Interviewer: What surface does this nanobody cover?

Designer: A mostly helical face of the Holliday junction resolvase RecU from Eubacteriales, where a hydrophobic patch lies among charged side chains. Every structure and binding outcome here comes from computer modelling, with nothing measured.

Interviewer: The target sequence is MSNKSTGTAFEREFSQMLSDNGFWAHCLSDNRNGQPFDVIAARNGATYVFDCKDCQGDAFLLSRIEENQHNAMTLWSMTGNKQGLFVVRIQETVIIVPHRMLTIMKENGSKQVRYKELLRCGRTFNQWMEHQNKLDKQVTQCR

The starting binder is EVQLVESGGGLVQAGGSLRLSCVASGIDVEDYMLAWYRQPPGNERDWVATIGLEYTAYADSVKGRFTVSRDNAKNTLYLQMNSLEPEDTATYYCWDEDLKIWGQGTLVTVSS

Here is the predicted structure of the unmutated complex.
Amino acid sequence: MSNKSTGTAFEREFSQMLSDNGFWAHCLSDNRNGQPFDVIAARNGATYVFDCKDCQGDAFLLSRIEENQHNAMTLWSMTGNKQGLFVVRIQETVIIVPHRMLTIMKENGSKQVRYKELLRCGRTFNQWMEHQNKLDKQVTQCR
Amino acid sequence: EVQLVESGGGLVQAGGSLRLSCVASGIDVEDYMLAWYRQPPGNERDWVATIGLEYTAYADSVKGRFTVSRDNAKNTLYLQMNSLEPEDTATYYCWDEDLKIWGQGTLVTVSS
């Protein structure tokens, strides 16, 4: 079974998780091959882009970050937006990892990131939501 | 407003140690992905070390000699630099990966 089919289901699930938490979210998976990222979402004046990776074992292979995805996330960040995010489902846990962190790990010689390492270098969805709520309070107070 | 202020730079002989500090205001350092970069004279800024929630990563050139850490009570990011070499001479910058904010930098000079 292709990652594309599994990823489409996960992309829709993740988009719903965001919507359930007050994000406007749109899943780009309907636009198929070659799209720069899978989900775009917005809340409280900030826009986020996500690429979803559904993993079967206990390791996320860094080769799964395709060149077009890397380039798209890089360009996205250069426009002044918050960096792109990789959403890794592994061991039945959804972990959000910034694009920059994965780039650093790859440049530092890593070929894969195991489940326990992902928990340390990223945020579970709940941790990420808690962090987003803190950022939202900062934006609101600065208005 | 969010600010990062580095300190602790100076002149040190090769083989010596320094600890750099980056005091943050407007955020809690425990909740942010933070990094150290350095800019050697006449060169581009190079990544040195990153601290996420529980994860630390280091450039190969400093691995085993440098340690990144934070003190949540002082809201401060640290870079402990041991076994310093002249090649470590640079202006060191604190960086917030989430907010894309730089500090002003602190100069480290390692003499032979």

Both are numbered sequentially, with no antibody scheme. Each design mutates the reference, meaning the best so far. What does D28E+Y55M+A57L+L99Y do to the starting binder?

Designer: The modelled interaction gets much stronger, making this the reference. In CDR1, the longer Glu28 reaches a salt bridge with target Lys134. In CDR2, Met55 trades target Met105 for Glu117 and Arg120, while Leu57 covers target Met101, Ile104 and Met105, where alanine only grazed Ile104. Tyr99 in CDR3 contributes little contact. Fuller hydrophobic packing may help, but no mutation is isolated.

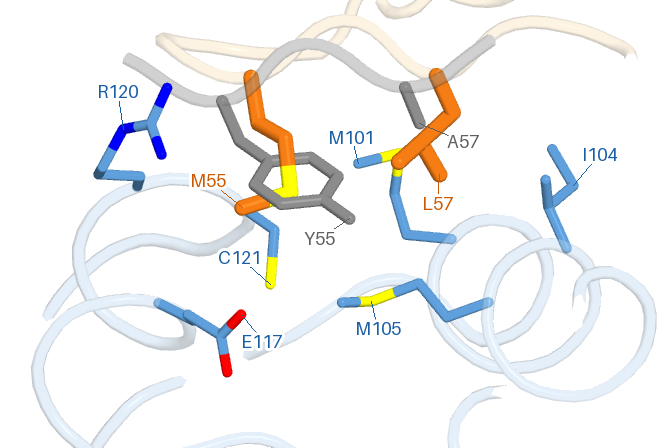
Y55M+A57L near target Met101, Ile104, Met105 and Arg120, with old side chains gray, new ones orange and target residues blue. Throughout, dashed lines are the polar contacts of just the one model drawn; a bond that most other predictions lack is treated as absent in the text.

Interviewer: And G52H+L57V+Y99N?

Designer: It ranks far higher and becomes the reference. In CDR2, His52 packs against target Pro98 and Cys121, plausibly filling space glycine left empty. Val57 keeps target Ile104 and swaps the methionines for Asn108. Binder Asn99, Asp98 and Lys100 gain hydrogen bonds to target Lys82, Gln83 and Ser77 respectively, although CDR1 loses some contacts.

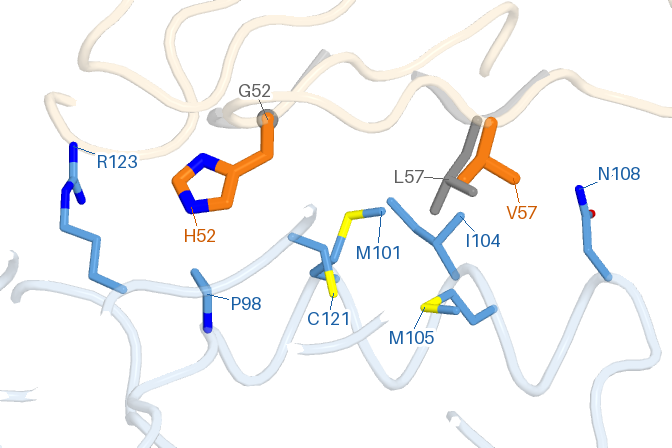
L57V+G52H beside target Pro98, Ile104, Asn108 and Cys121.

Interviewer: How does D31W+T50V+E54T+V57H fare?

Designer: It ranks lower. Trp31 in CDR1 packs on target His131 and Lys134 but gives up the Lys134 salt bridge, a possible cost. In CDR2, Val50 keeps target Ile104, Thr54 adds hydrogen bonds to target Arg120, and His57 exchanges target Asn108 for Met105.

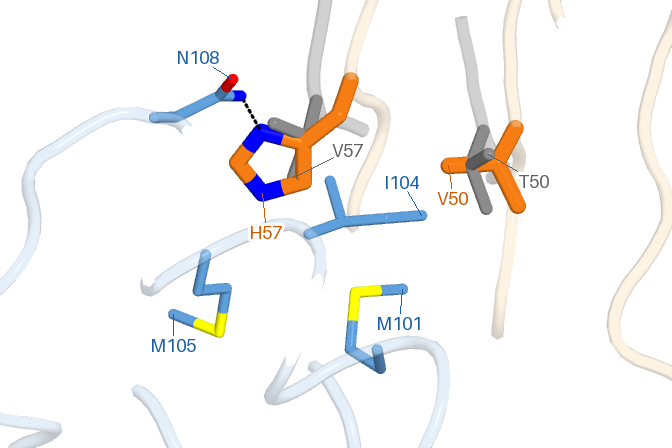
V57H+T50V against target Met101, Ile104, Met105 and Asn108.

Interviewer: What about L53E+E54W, both in CDR2?

Designer: By the model, it is much less likely to bind. Glu53 adds a salt bridge to leucine's packing on target Gly122 and Arg123, and Trp54 retains the backbone bonds to target Arg120. The contacts don't explain the drop.

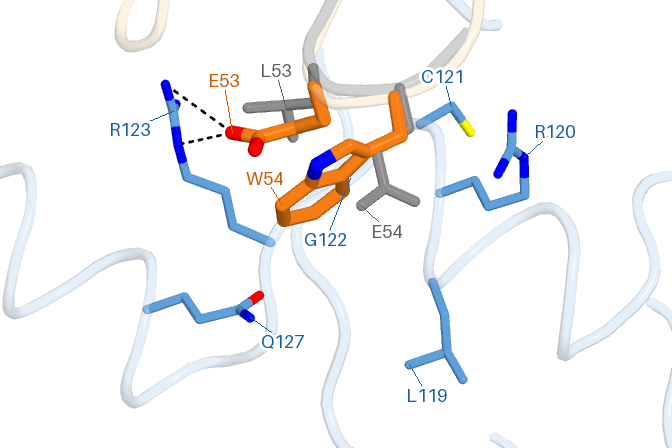
L53E+E54W alongside target Arg120, Cys121, Gly122 and Arg123.

Interviewer: And L53D+M55E?

Designer: That is predicted to be very harmful. Asp53 and Glu55 form salt bridges with target Arg123 and Arg120, but the former leaves Gly122 and the latter leaves Met101 and Glu117. Ion pairs may not repay the cost of stripping water from these acids and losing hydrophobic cover.

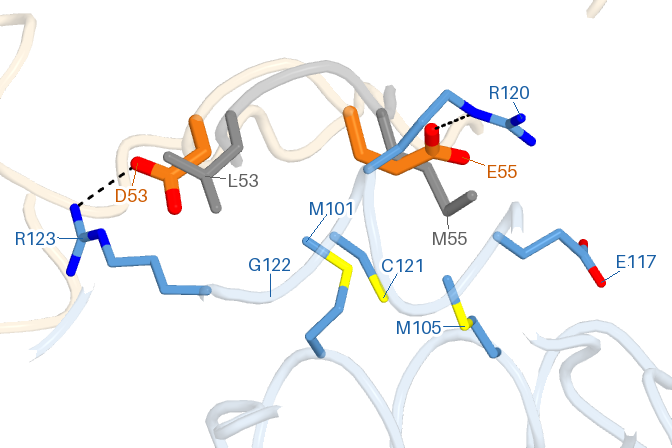
M55E+L53D near target Met101, Arg120 and Arg123.

Interviewer: What happens with D31Y+E54Q+M55F+D98T?

Designer: The modelled interaction gets much weaker. Tyr31 loses the salt bridge to target Lys134, Phe55 no longer reaches target Glu117 or Arg120, and Thr98 in CDR3 drops the bond to target Gln83. Gln54 preserves glutamate's contacts. Any of the losses could matter.

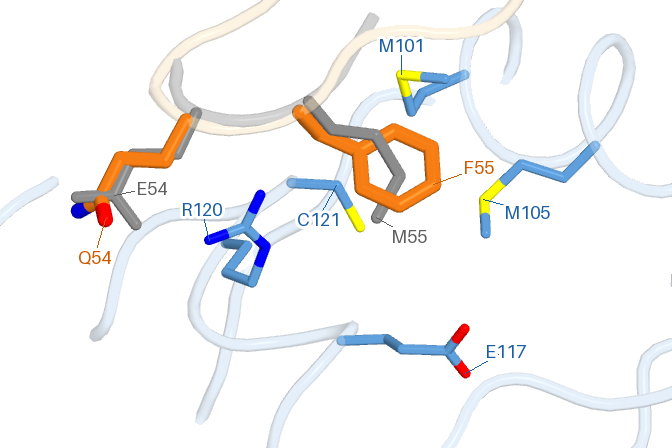
M55F+E54Q facing target Met101, Glu117 and Arg120.

Interviewer: How about M33F+M55Y?

Designer: It ranks worse. Phe33 in CDR1 covers target Pro98, Arg100 and Met101 as methionine does, and Tyr55 adds a hydrogen bond to target Glu117. Yet contacts with target Asn108 and Gln83 disappear elsewhere, so the rigid rings may shift the fit.

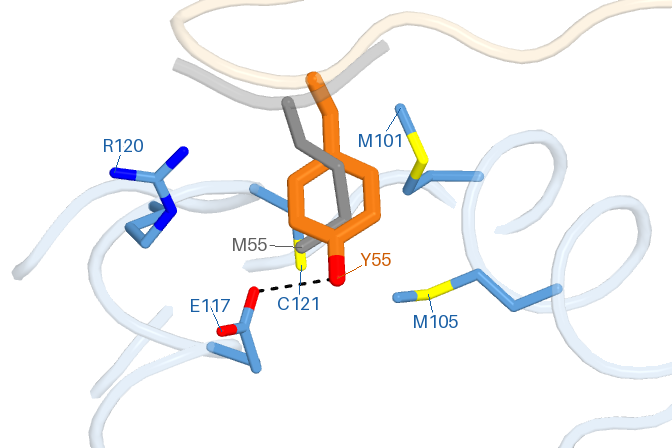
M55Y among target Met101, Met105, Glu117, Arg120 and Cys121.

Interviewer: And L53Q+D98V+K100R?

Designer: This design ranks far lower. Gln53 keeps leucine's packing and adds target Cys121, though with a polar group. In CDR3, Val98 cannot replace the hydrogen bond to target Gln83, and Arg100 loses lysine's bonds to target Ser77 and Asn81. That loss of polar anchoring may contribute.

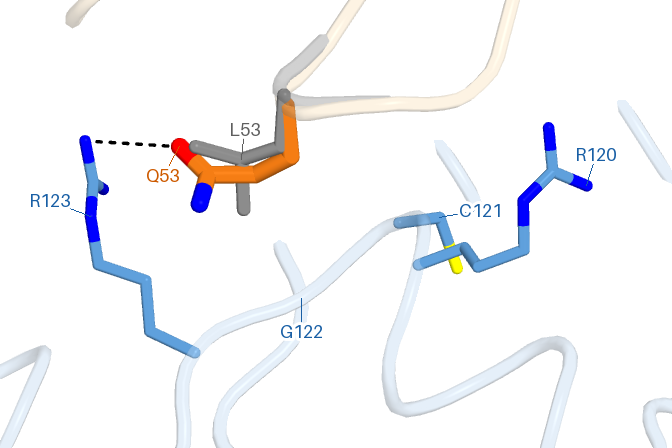
L53Q beside target Cys121, Gly122 and Arg123.

Interviewer: What does M55T+D98S+K100S do?

Designer: The modelled interaction weakens. Thr55 hydrogen-bonds to the target backbone at Arg120 and Cys121 but stops packing on Met105, Glu117 and Arg120. Both serines lose their predecessors' hydrogen bonds, perhaps for lack of reach or charge.

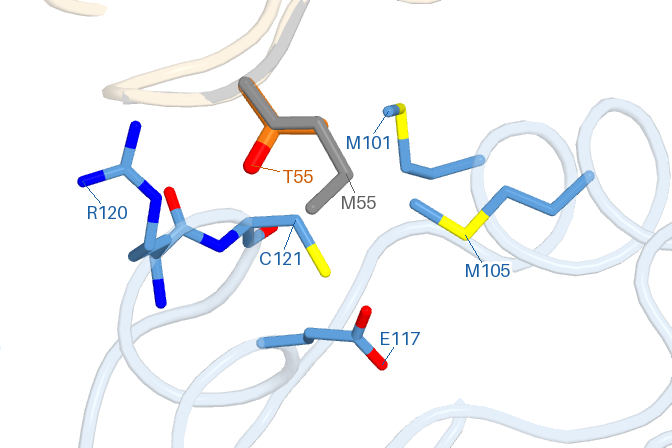
M55T near target Met101, Met105, Arg120 and Cys121.

Interviewer: Where does G26L+Y58M+D98Y+N99S land?

Designer: It ranks below the reference. Leu26 in CDR1 finds no lasting contact where glycine brushed target Gln138, and Met58 in CDR2 keeps the backbone bond to target Asn108. Tyr98 rests on target Lys82, but it and Ser99 forfeit the hydrogen bonds to Gln83 and Lys82, which packing may not replace.

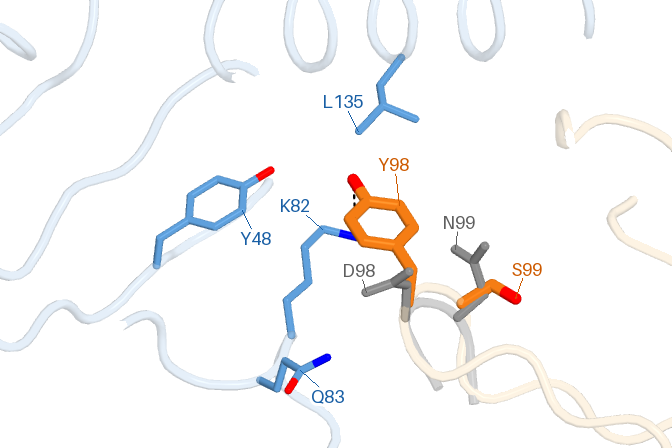
D98Y+N99S near target Lys82 and Gln83.

Interviewer: And M33R+Y58E?

Designer: The model finds it far less likely to bind. It yields no reliable placement, so new contacts can't be read. Arg33 would bring positive charge where methionine lies against target Pro98, Arg100 and Met101, a plausible mismatch, though Glu58 could contribute too.

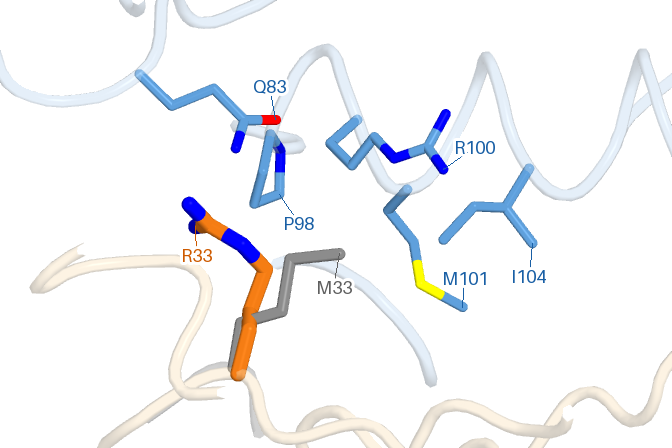
M33R with target Pro98, Arg100 and Met101.

Interviewer: What about E54K+Y58W?

Designer: It is predicted to be harmless, with no real gain, so the reference stays. Lys54 and Trp58 keep the bonds to target Arg120 and Asn108. These use the binder's backbone, which may be why even a charge reversal is tolerated.

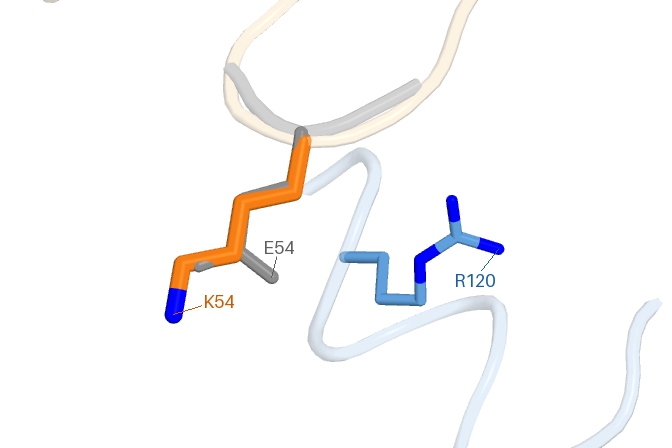
E54K next to target Arg120.

Interviewer: And D31I+T50K+L53I?

Designer: It ranks far worse, and the model can't settle on a complex. Ile31 removes the charge that pairs with target Lys134, Lys50 puts a charge where threonine meets target Ile104, and Ile53 moves leucine's branch toward the backbone. Which matters most is unresolved.

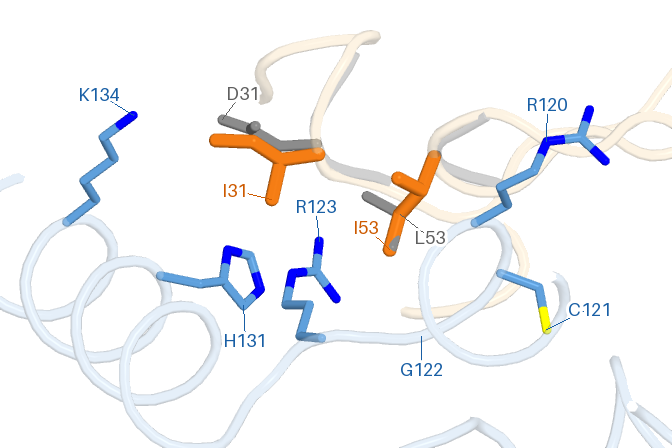
L53I+D31I with target Gly122, Arg123, His131 and Lys134.

Interviewer: How does G26T+L53S+M55I+Y58R compare?

Designer: Its predicted interaction is much weaker. Ser53 trades packing on target Gly122 and Arg123 for a hydrogen bond to Arg120's backbone, and Ile55 holds only target Met101 and Cys121. Thr26 just skims the target, while Arg58 keeps its backbone bond. Thinner CDR2 packing is a likely cause.

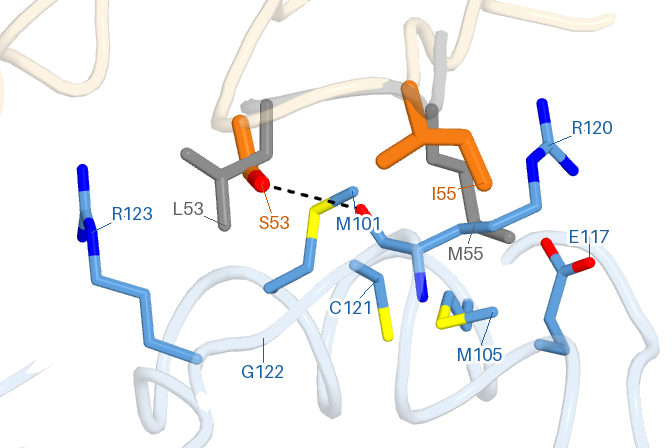
M55I+L53S near target Met101, Arg120, Cys121 and Arg123.

Interviewer: And H52Y+V57L?

Designer: It ranks higher and is the new reference. Tyr52 keeps target Pro98 and Cys121, adds Met101 and hydrogen-bonds to Arg123. Leu57 gives up target Asn108 to cover Met101 and Met105 alongside Ile104. Both larger side chains plausibly bury more of the hydrophobic patch, so neither gets sole credit.

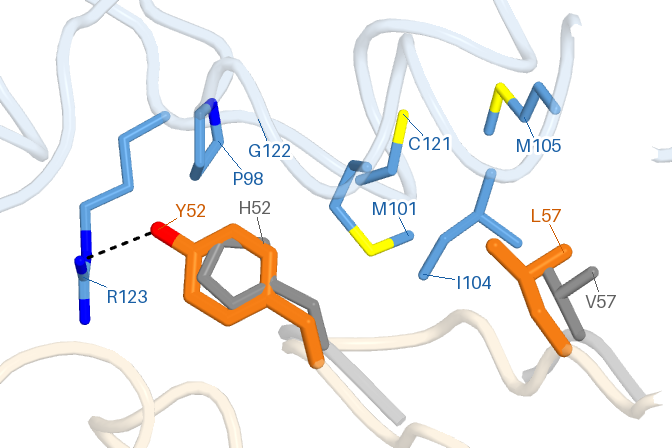
H52Y+V57L against target Pro98, Met101, Ile104, Met105 and Arg123.

Interviewer: What does E54M+Y58F change?

Designer: The ranking hardly moves, and the reference stands. Met54 and Phe58 retain the backbone bonds to target Arg120 and Asn108, again suggesting these side chains have some freedom.

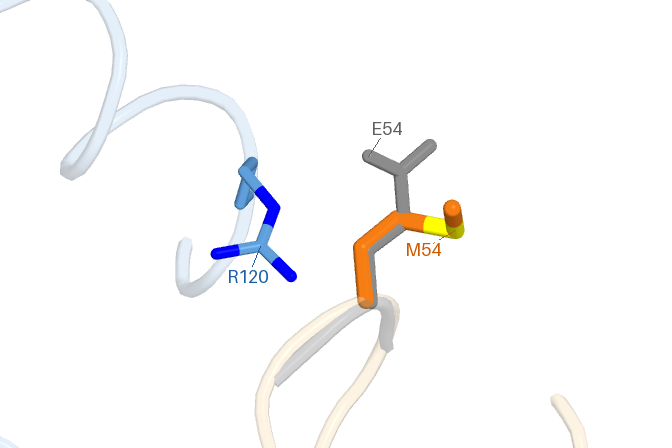
E54M beside target Arg120.

Interviewer: And Y52F+Y58D?

Designer: It ranks about level, so neither mutation is kept. Phe52 preserves the ring's packing and rests against target Arg123 without the hydrogen bond, suggesting the hydroxyl is dispensable. Asp58 still reaches target Asn108 through its backbone.

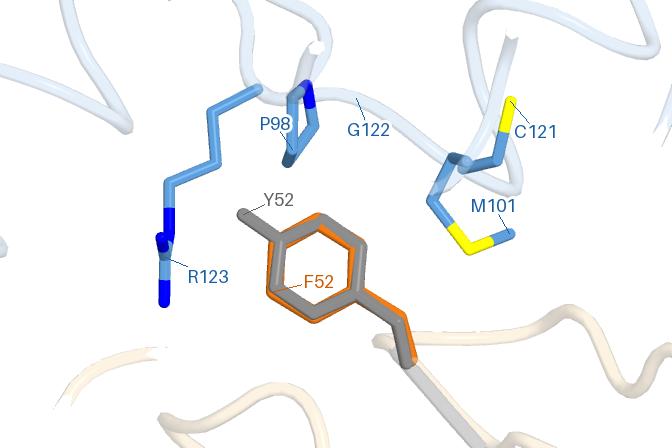
Y52F among target Pro98, Met101, Cys121 and Arg123.

Interviewer: Which design is best overall?

Designer: The reference reached with H52Y+V57L. It carries D28E+G52Y+Y55M+A57L+L99N relative to the start and ranks far above it, with a confidently predicted interface.

Its sequence is EVQLVESGGGLVQAGGSLRLSCVASGIEVEDYMLAWYRQPPGNERDWVATIYLEMTLYADSVKGRFTVSRDNAKNTLYLQMNSLEPEDTATYYCWDEDNKIWGQGTLVTVSS

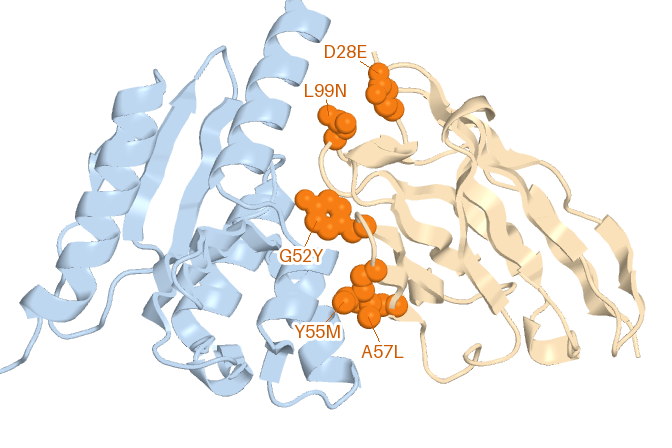
The whole final complex, with the target pale blue, the binder pale orange and side chains that differ from the start as orange spheres.

Interviewer: So what does this target want from a binder?

Designer: The predictions favor hydrophobic cover over target Pro98, Met101, Ile104, Met105 and Cys121: an aromatic ring at binder position 52, flexible methionines at 33 and 55, and leucines at 53 and 57. Framework Trp47 and CDR2's Thr50 also meet target Ile104.

Around that core, they favor acids at binder 28 and 31 for target Lys134, and binder Asp98 and Lys100 for hydrogen bonds to target Gln83 and Ser77. Binder positions 54 and 58 bond through their backbones and accept several side chains.

They disfavor charges at binder 33, 50 or 55, replacing binder Leu53 or Met55, and giving up the polar anchors, even for new salt bridges or packing. Because the mutations come in groups, each single-position preference remains an inference.